Target, phosphoglycerate mutase from Acetobacter: MVIRCLARHPPVEAPQGICYGQADVALAVGWEDFASQLAASLRKTGIRKLFASPLARCRIPAQWVAARTQCELRLDERLREISFGEWEMYPWDAIPRNALDEWAADLLEFAPPAGESGQELIARVTNFWNECEAGPSCAILSHGGPLRVLEALVAGKNVDLSVPAMPLGMVKLIP

Starting minibinder, 65 residues: RITIESIKKNPNFRIYFIIEAYYLEKEAEKAKKEGDPEEYEELKEELKELKEEFGGEDDLGDFFA

Modelled complex:
């Protein structure tokens, strides 16, 4: 039986209400508890492949886990959060309301200036999944956007970027 | 001012809900800081109604993060 472990990075060290996207924000204190939970899950299931986003909030826990398990770590750019482009590192309320409304009205095709559309996110995460779908059991540590795509693809469902995400710091085993 | 019915008309209504909830929270915080407890309570009640209707605990900052 092939097991997929999906994990969302734990909370970051940053002011509330800031748009991050691919900005490389740091982890909040206490992330080691999440990393310990992930390592324990990988030992229990015998998973030996760990894929992670290269952004620090995923990469740092992934490296910690790989040093303490028999997992081979691969950082993969396709697992990064959606790029919000020029919106990144501004407070959400500093972004014009009409731009937020355009984004909400068309998640699939609207892209912030220099950012990604939802279609571009889906495409790169689907490309990643196509490479590992037939492979052995693995763990994937990523962000809210990519995990929405991965949860749908693992379940054989259509992707809906508007569904609730896995909670921050959650480790989910899918048999 | 957005209503529950107008939010539901959008196919991505959860995103609209999260945006509206974010702005209601900001307005409630302002009302509290300015010493307007009636406005604060009205805004918190409106926010509660939105959360009961749409569910979910995502906020705008966590949705894609």
């Amino acid at each position: 039986m092939v097991i997929r472990c999906l994990a969302r990075h734990p909370p970051v060290e940053a002011p509330q209400g800031i748009c991050y996207g691919q900005a490389d924000v740091a982890l909040a204190v206490g992330w080691e508890d999440f990393a310990s939970q992930l390592a324990a899950s990988l030992r229990k299931t015998g998973i030996r492949k760990l894929f992670a986003s290269p952004l620090a909030r995923c990469r740092i826990p992934a490296q910690w886990v790989a040093a303490r398990t028999q997992c081979e770590l691969r950082l993969d750019e396709r697992l990064r959060e959606i790029s919000f482009g020029e919106w990144e590192m501004y407070p959400w309320d500093a972004i014009p309301r009409n731009a937020l409304d355009e984004w909400a009205a068309d998640l699939l095709e609207f892209a912030p200036p220099a950012g990604e559309s939802g279609q571009e996110l889906i495409a790169r995460v689907t490309n990643f999944w196509n490479e590992c779908e037939a492979g052995p059991s693995c763990a994937i540590l990523s962000h809210g956007g990519p995990l929405r795509v991965l949860e749908a693809l693992v379940a054989g469902k259509n992707v809906d970027l508007s569904v609730p995400a896995m909670p921050l710091g959650m480790v989910k085993l899918i048999p | 001012r957005i209503t529950i019915e107008s939010i539901k008309k959008n196919p991505n209504f959860r995103i609209y809900f999260i945006i509206e909830a974010y702005y209601l929270e900001k307005e409630a915080e302002k009302a509290k800081k300015e010493g307007d407890p009636e406005e604060y309570e009205e805004l918190k009640e409106e926010l509660k109604e939105l959360k009961e209707e749409f569910g979910g605990e995502d906020d705008l900052g966590d949705f894609f993060a």

The binder's second helix lay against the target from Trp92 to Leu107, where hydrophobic side chains mix with charged Asp93, Arg97 and Asp101. Its C-terminal loop reached a pocket lined by target Arg8, His9, Glu81, Phe84 and Arg148. All structures and changes in binding were computed, not measured.

## Design 1: R14D, Y16N, F63M

For R14D, Y16N and F63M together, the predicted binding verdict was strongly unfavorable. Binder Arg14 had rested on target Pro164, Tyr16 on target Ala104 and Ala105, and Phe63 on target Arg148 and Ser162. The variant could not be placed reliably, and no single swap could be blamed.

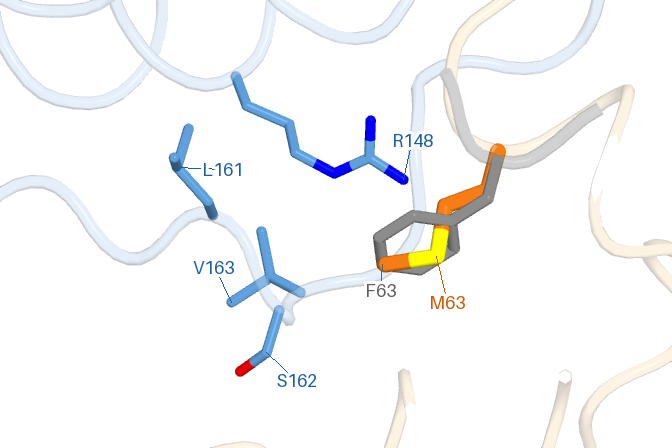
F63M near target Arg148 and Ser162, with the old side chain gray, the new one orange and target residues blue. Throughout, dashed lines are the polar contacts of just the one model drawn; the discussion ignores those that don't recur across predictions.

## Design 2: E20D, Y23N

Applied to the parent sequence, E20D and Y23N were predicted to be detrimental. Binder Glu20 had formed a salt bridge with target Arg97, while Tyr23 lay against target Arg97 and Leu100. Shorter side chains may have fallen short of these partners, but no dependable pose confirmed it.

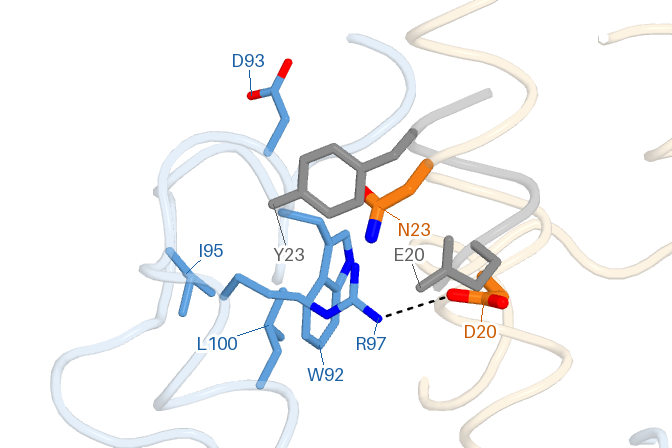
Y23N and E20D near target Arg97 and Leu100.

## Design 3: Y16K, Y22W

The Y16K and Y22W swaps seemed to do little to predicted binding. Binder Lys16 traded the alanine contacts for a salt bridge to target Asp101, perhaps offset by repulsion from target Arg97. Binder Trp22 stayed against target Trp92 and Asp93 but lost tyrosine's hydrogen bond to the Asp93 backbone. Neither swap was kept.

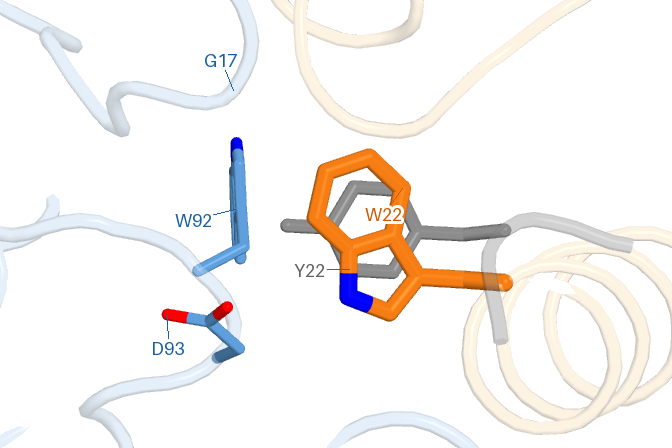
Y22W beside target Trp92 and Asp93.

## Design 4: Y22M

The Y22M variant was expected to bind more tightly, and became the parent sequence. Methionine kept the contacts with target Trp92 and Asp93 without the hydrogen bond, suggesting that a flexible nonpolar chain sufficed. Nearby, binder Tyr23 gained a hydrogen bond to the backbone of target Ile95, and binder Lys26 exchanged its Asp93 salt bridge for a bond to that residue's backbone.

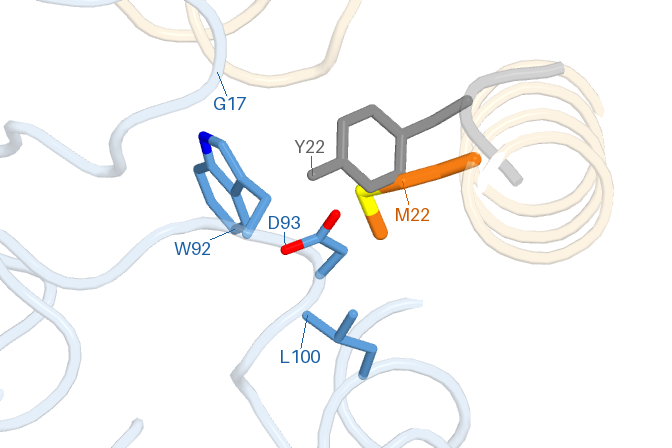
Y22M beside target Trp92 and Asp93.

## Design 5: I19W, F63W

The computed verdict on I19W with F63W was strongly unfavorable. Binder Ile19 had nestled against target Arg97 and Leu100, and Phe63 against target Arg148, Ser162 and Val163. Tryptophan may have crowded either site, though no trustworthy pose emerged.

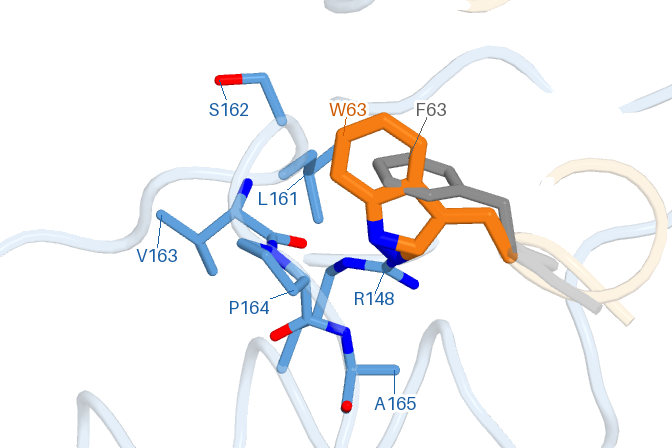
F63W near target Arg148, Ser162 and Val163.

## Design 6: E20N, F63W

E20N with F63W was predicted to be neutral, and was not kept. Binder Asn20 replaced the salt bridge to target Arg97 with a hydrogen bond. Binder Trp63 retained phenylalanine's contacts and added target Pro164. Its tolerance here pointed to I19W as the likelier problem in the previous design.

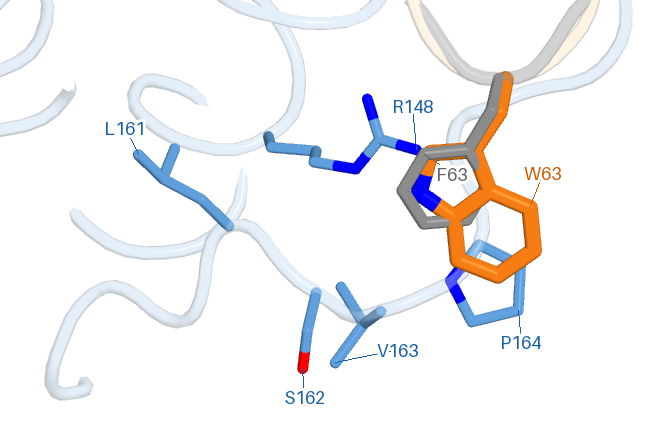
F63W beside target Arg148 and Pro164.

## Design 7: M22K, G61M

The M22K and G61M swaps seemed to hurt modelled binding. Binder Lys22 left target Trp92 and only grazed Asp93, despite their opposite charges, while binder Tyr23 lost target Ile95 and Leu100. In the binder's loop, Met61 merely brushed Trp92. Poorer helix packing was a plausible cause.

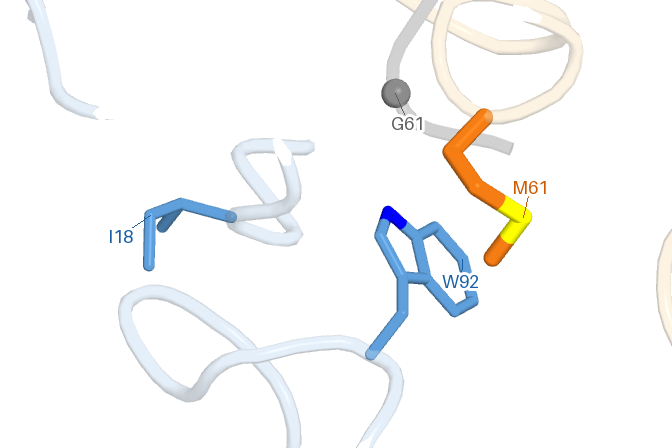
G61M near target Ile18 and Trp92.

## Design 8: R14Y, F63Q

With R14Y and F63Q, expected binding was about as tight as before, so the parent sequence stood. Binder Tyr14 lay against target Val163 and Pro164. Binder Gln63 gave up aromatic packing for hydrogen bonds to target Arg148 and the Ala165 backbone, possibly an even trade.

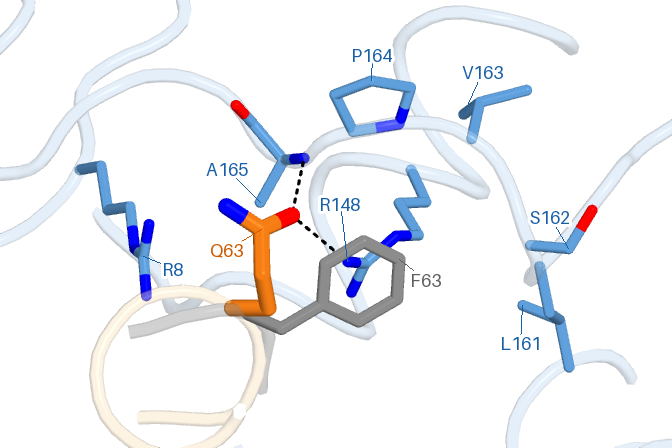
F63Q beside target Arg148 and Ala165.

## Design 9: F63S

For F63S alone, the predicted verdict was neutral, and the swap was dropped. Serine preserved the binder's backbone hydrogen bond to target Arg148 and added one from its hydroxyl. The ring therefore appeared dispensable when a polar contact replaced it.

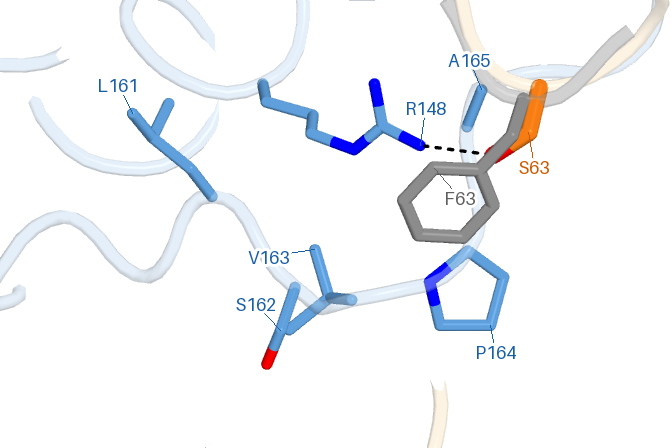
F63S beside target Arg148.

## Design 10: F63Q, A65S

F63Q with A65S was predicted to be beneficial, and both were carried forward. Binder Gln63 again bonded to target Arg148 and Ala165. The binder's terminal Ser65 kept its backbone bonds to target Arg8, Glu81 and Gly144, and its hydroxyl also engaged Arg8. Since F63Q had brought no gain alongside R14Y, serine or the pairing probably mattered.

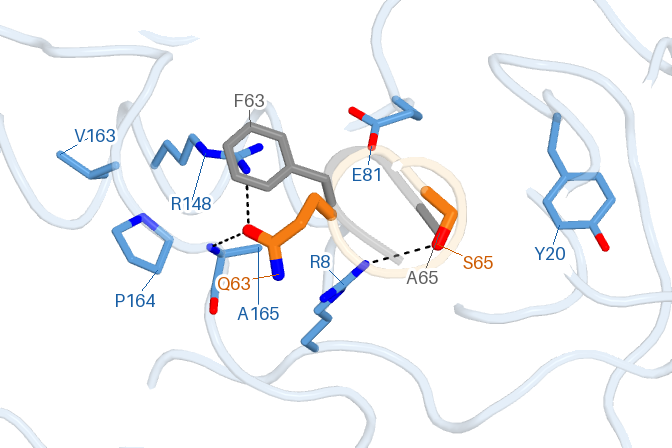
A65S and F63Q among target Arg8, Glu81 and Arg148.

## Design 11: Y23S, G61E

The Y23S and G61E swaps seemed to help predicted binding, and both entered the parent sequence. Binder Ser23 surrendered tyrosine's packing and hydrogen bond, scarcely reaching target Arg97. Where glycine had offered little, however, binder Glu61 settled against target Gln16, Gly17 and Tyr20, hydrogen bonding to Tyr20 and the Gly17 backbone. This foothold probably outweighed the loss on the helix.

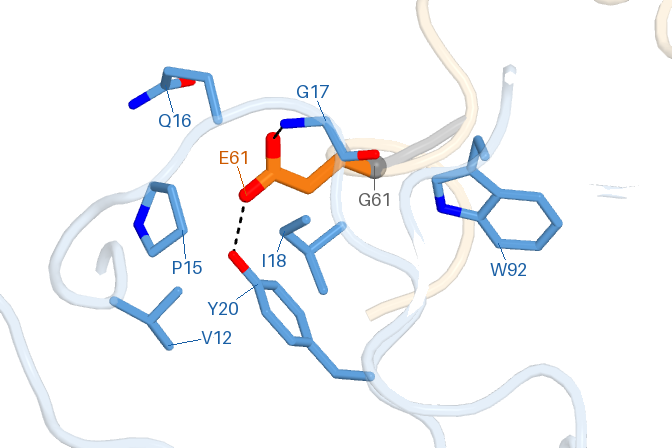
G61E beside target Gln16, Gly17 and Tyr20.

## Design 12: N12M, S65R

The variant with N12M and S65R was expected to bind far more weakly. Binder Asn12 had hydrogen bonded to the backbone of target Ala104, which methionine's side chain cannot do. Arginine at binder position 65 would bring bulk and positive charge close to target Arg8. Without a credible pose, both explanations remained tentative.

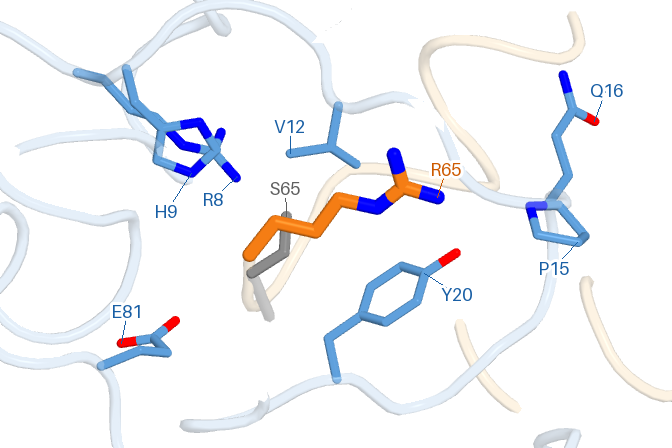
S65R near target Arg8, His9 and Glu81.

## Design 13: Y16N, Q63K

On Y16N with Q63K, the computed verdict was strongly unfavorable. Binder Tyr16 had covered target Asp101, Ala104 and Ala105 and bonded to the backbone there, whereas asparagine only skimmed Ala104. Binder Lys63 found backbone partners in target Ser162 and Val163 but put its positive charge beside Arg148. Lost packing and repulsion may both have contributed.

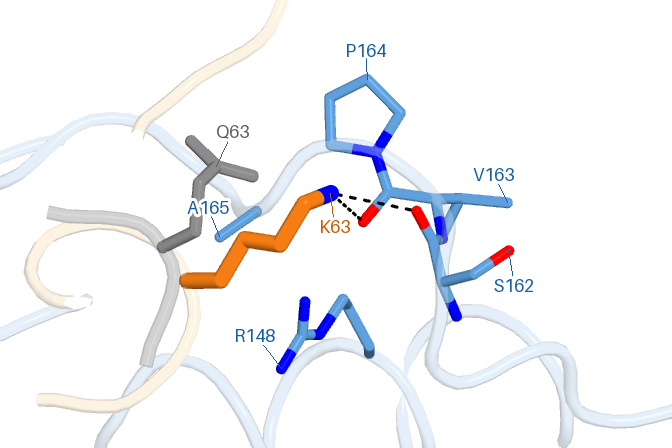
Q63K beside target Arg148, Ser162 and Val163.

## Design 14: I2K, I15V, S23F

Together, I2K, I15V and S23F were predicted to benefit binding, and all were kept. Binder Lys2 formed a salt bridge with target Asp101, where isoleucine had hardly met the target. Binder Phe23 restored ring packing against target Asp93, Arg97 and Leu100. Binder Val15 simply retained target Trp103, Ala104 and Ser162, so the other swaps looked likelier contributors, though none was isolated.

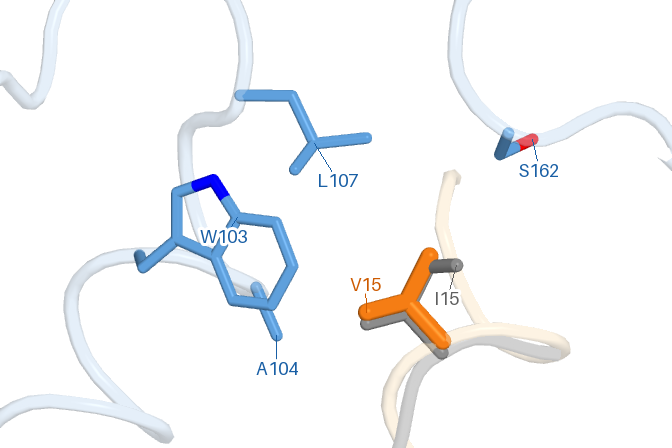
I15V beside target Trp103, Ala104 and Ser162.

## Design 15: L60E, E61D

The L60E and E61D swaps seemed to hurt computed binding. Binder Leu60 had leaned on target Trp92 and Trp103, an aromatic surface poorly suited to a carboxylate. Neither new residue held a lasting target contact, and binder Gln63 lost its side-chain bond to target Arg148.

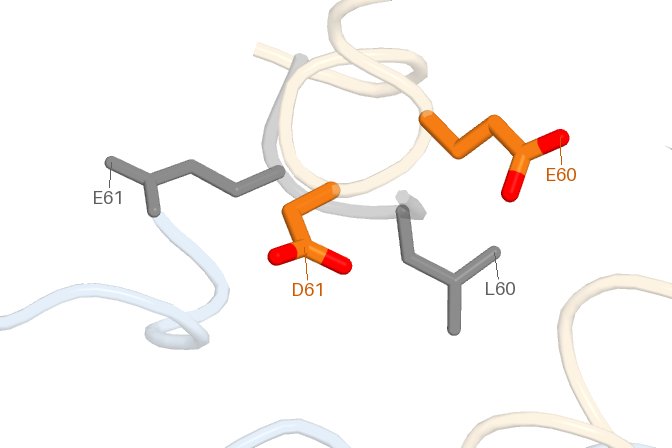
E61D and L60E, with the old binder laid onto the new pose and no target residue close enough to draw.

## Design 16: T3S, G56D

With T3S and G56D, the binder was expected to hold about as tightly, and neither swap was adopted. Both loop positions lacked a stable target contact before and after, which fitted the result.

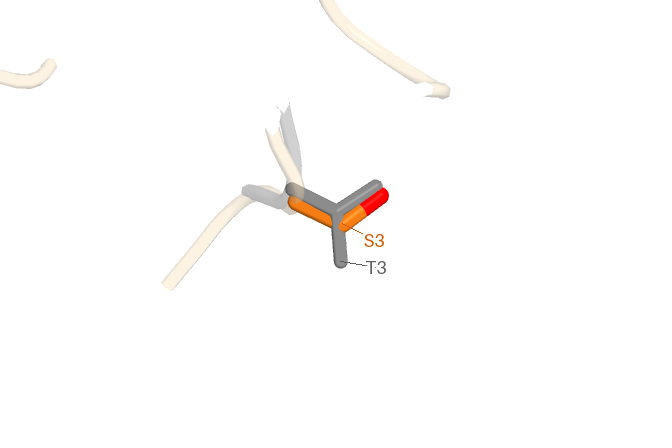
T3S, with no target residue close enough to draw.

## Design 17: Y16F, E61D

The predicted verdict on Y16F with E61D was neutral, leaving the parent sequence unchanged. Binder Phe16 kept tyrosine's packing without its hydrogen bonds, suggesting that the hydroxyl was optional. Binder Asp61 held target Gly17 but lost target Gln16 and Tyr20. Its tolerance made L60E the stronger suspect in design 15.

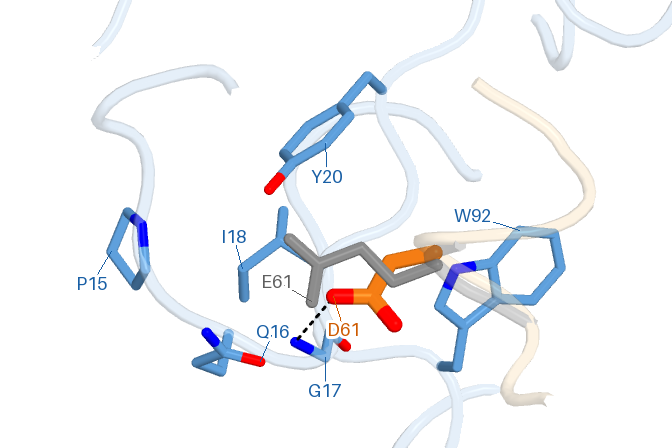
E61D near target Gly17 and Tyr20.

## Design 18: E20R, E61M, Q63M

E20R, E61M and Q63M were predicted to be highly detrimental. Binder Arg20 faced target Arg97 with a like charge where a salt bridge had been. The methionines offered packing but forfeited the side-chain hydrogen bonds of binder Glu61 and Gln63, and binder Lys2 lost its bridge to target Asp101. Any of these changes could have contributed.

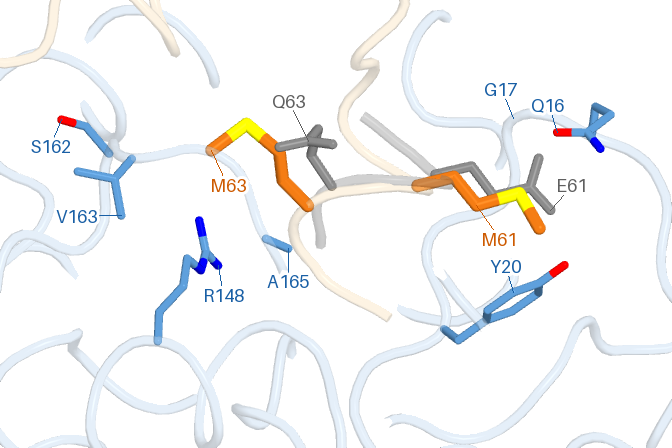
E61M and Q63M near target Tyr20 and Arg148.

## What the target wanted

Design 14 was the best overall, with predicted binding far better than the start and a confidently modelled interface. It carried I2K, I15V, Y22M, Y23F, G61E, F63Q and A65S.

Final sequence: RKTIESIKKNPNFRVYFIIEAMFLEKEAEKAKKEGDPEEYEELKEELKELKEEFGGEDDLEDQFS

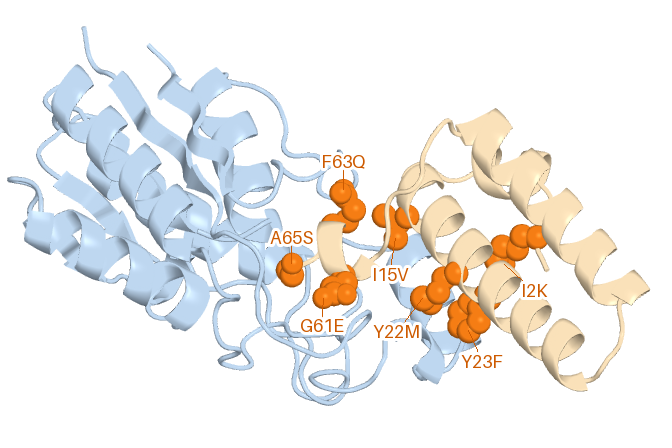
The final complex, with the target pale blue, the binder pale orange and side chains that differ from the start as orange spheres.

Along the binder's helix, the predictions favored compact hydrophobic residues at 15 and 19, facing target Trp103 and Leu100, and methionine at 22 against target Trp92. Rings suited 16 and 23, though neither was indispensable. Binder Lys2 and Glu20 complemented target Asp101 and Arg97, while binder Asn12 held the backbone of target Ala104.

In the binder's tail, they favored Leu60 and the never-varied Phe64 against the target's tryptophans, with hydrogen-bonding side chains around them: glutamate at 61 for target Gly17 and Tyr20, glutamine at the fairly tolerant 63 for target Arg148, and serine at 65 for target Arg8.

They disfavored designs with positive charge at binder positions 20, 63 or 65, beside the target's arginines, as well as lysine at 22, glutamate at 60, asparagine at 16 or tryptophan at 19. Each of these cautions was inferred from swaps made in combination.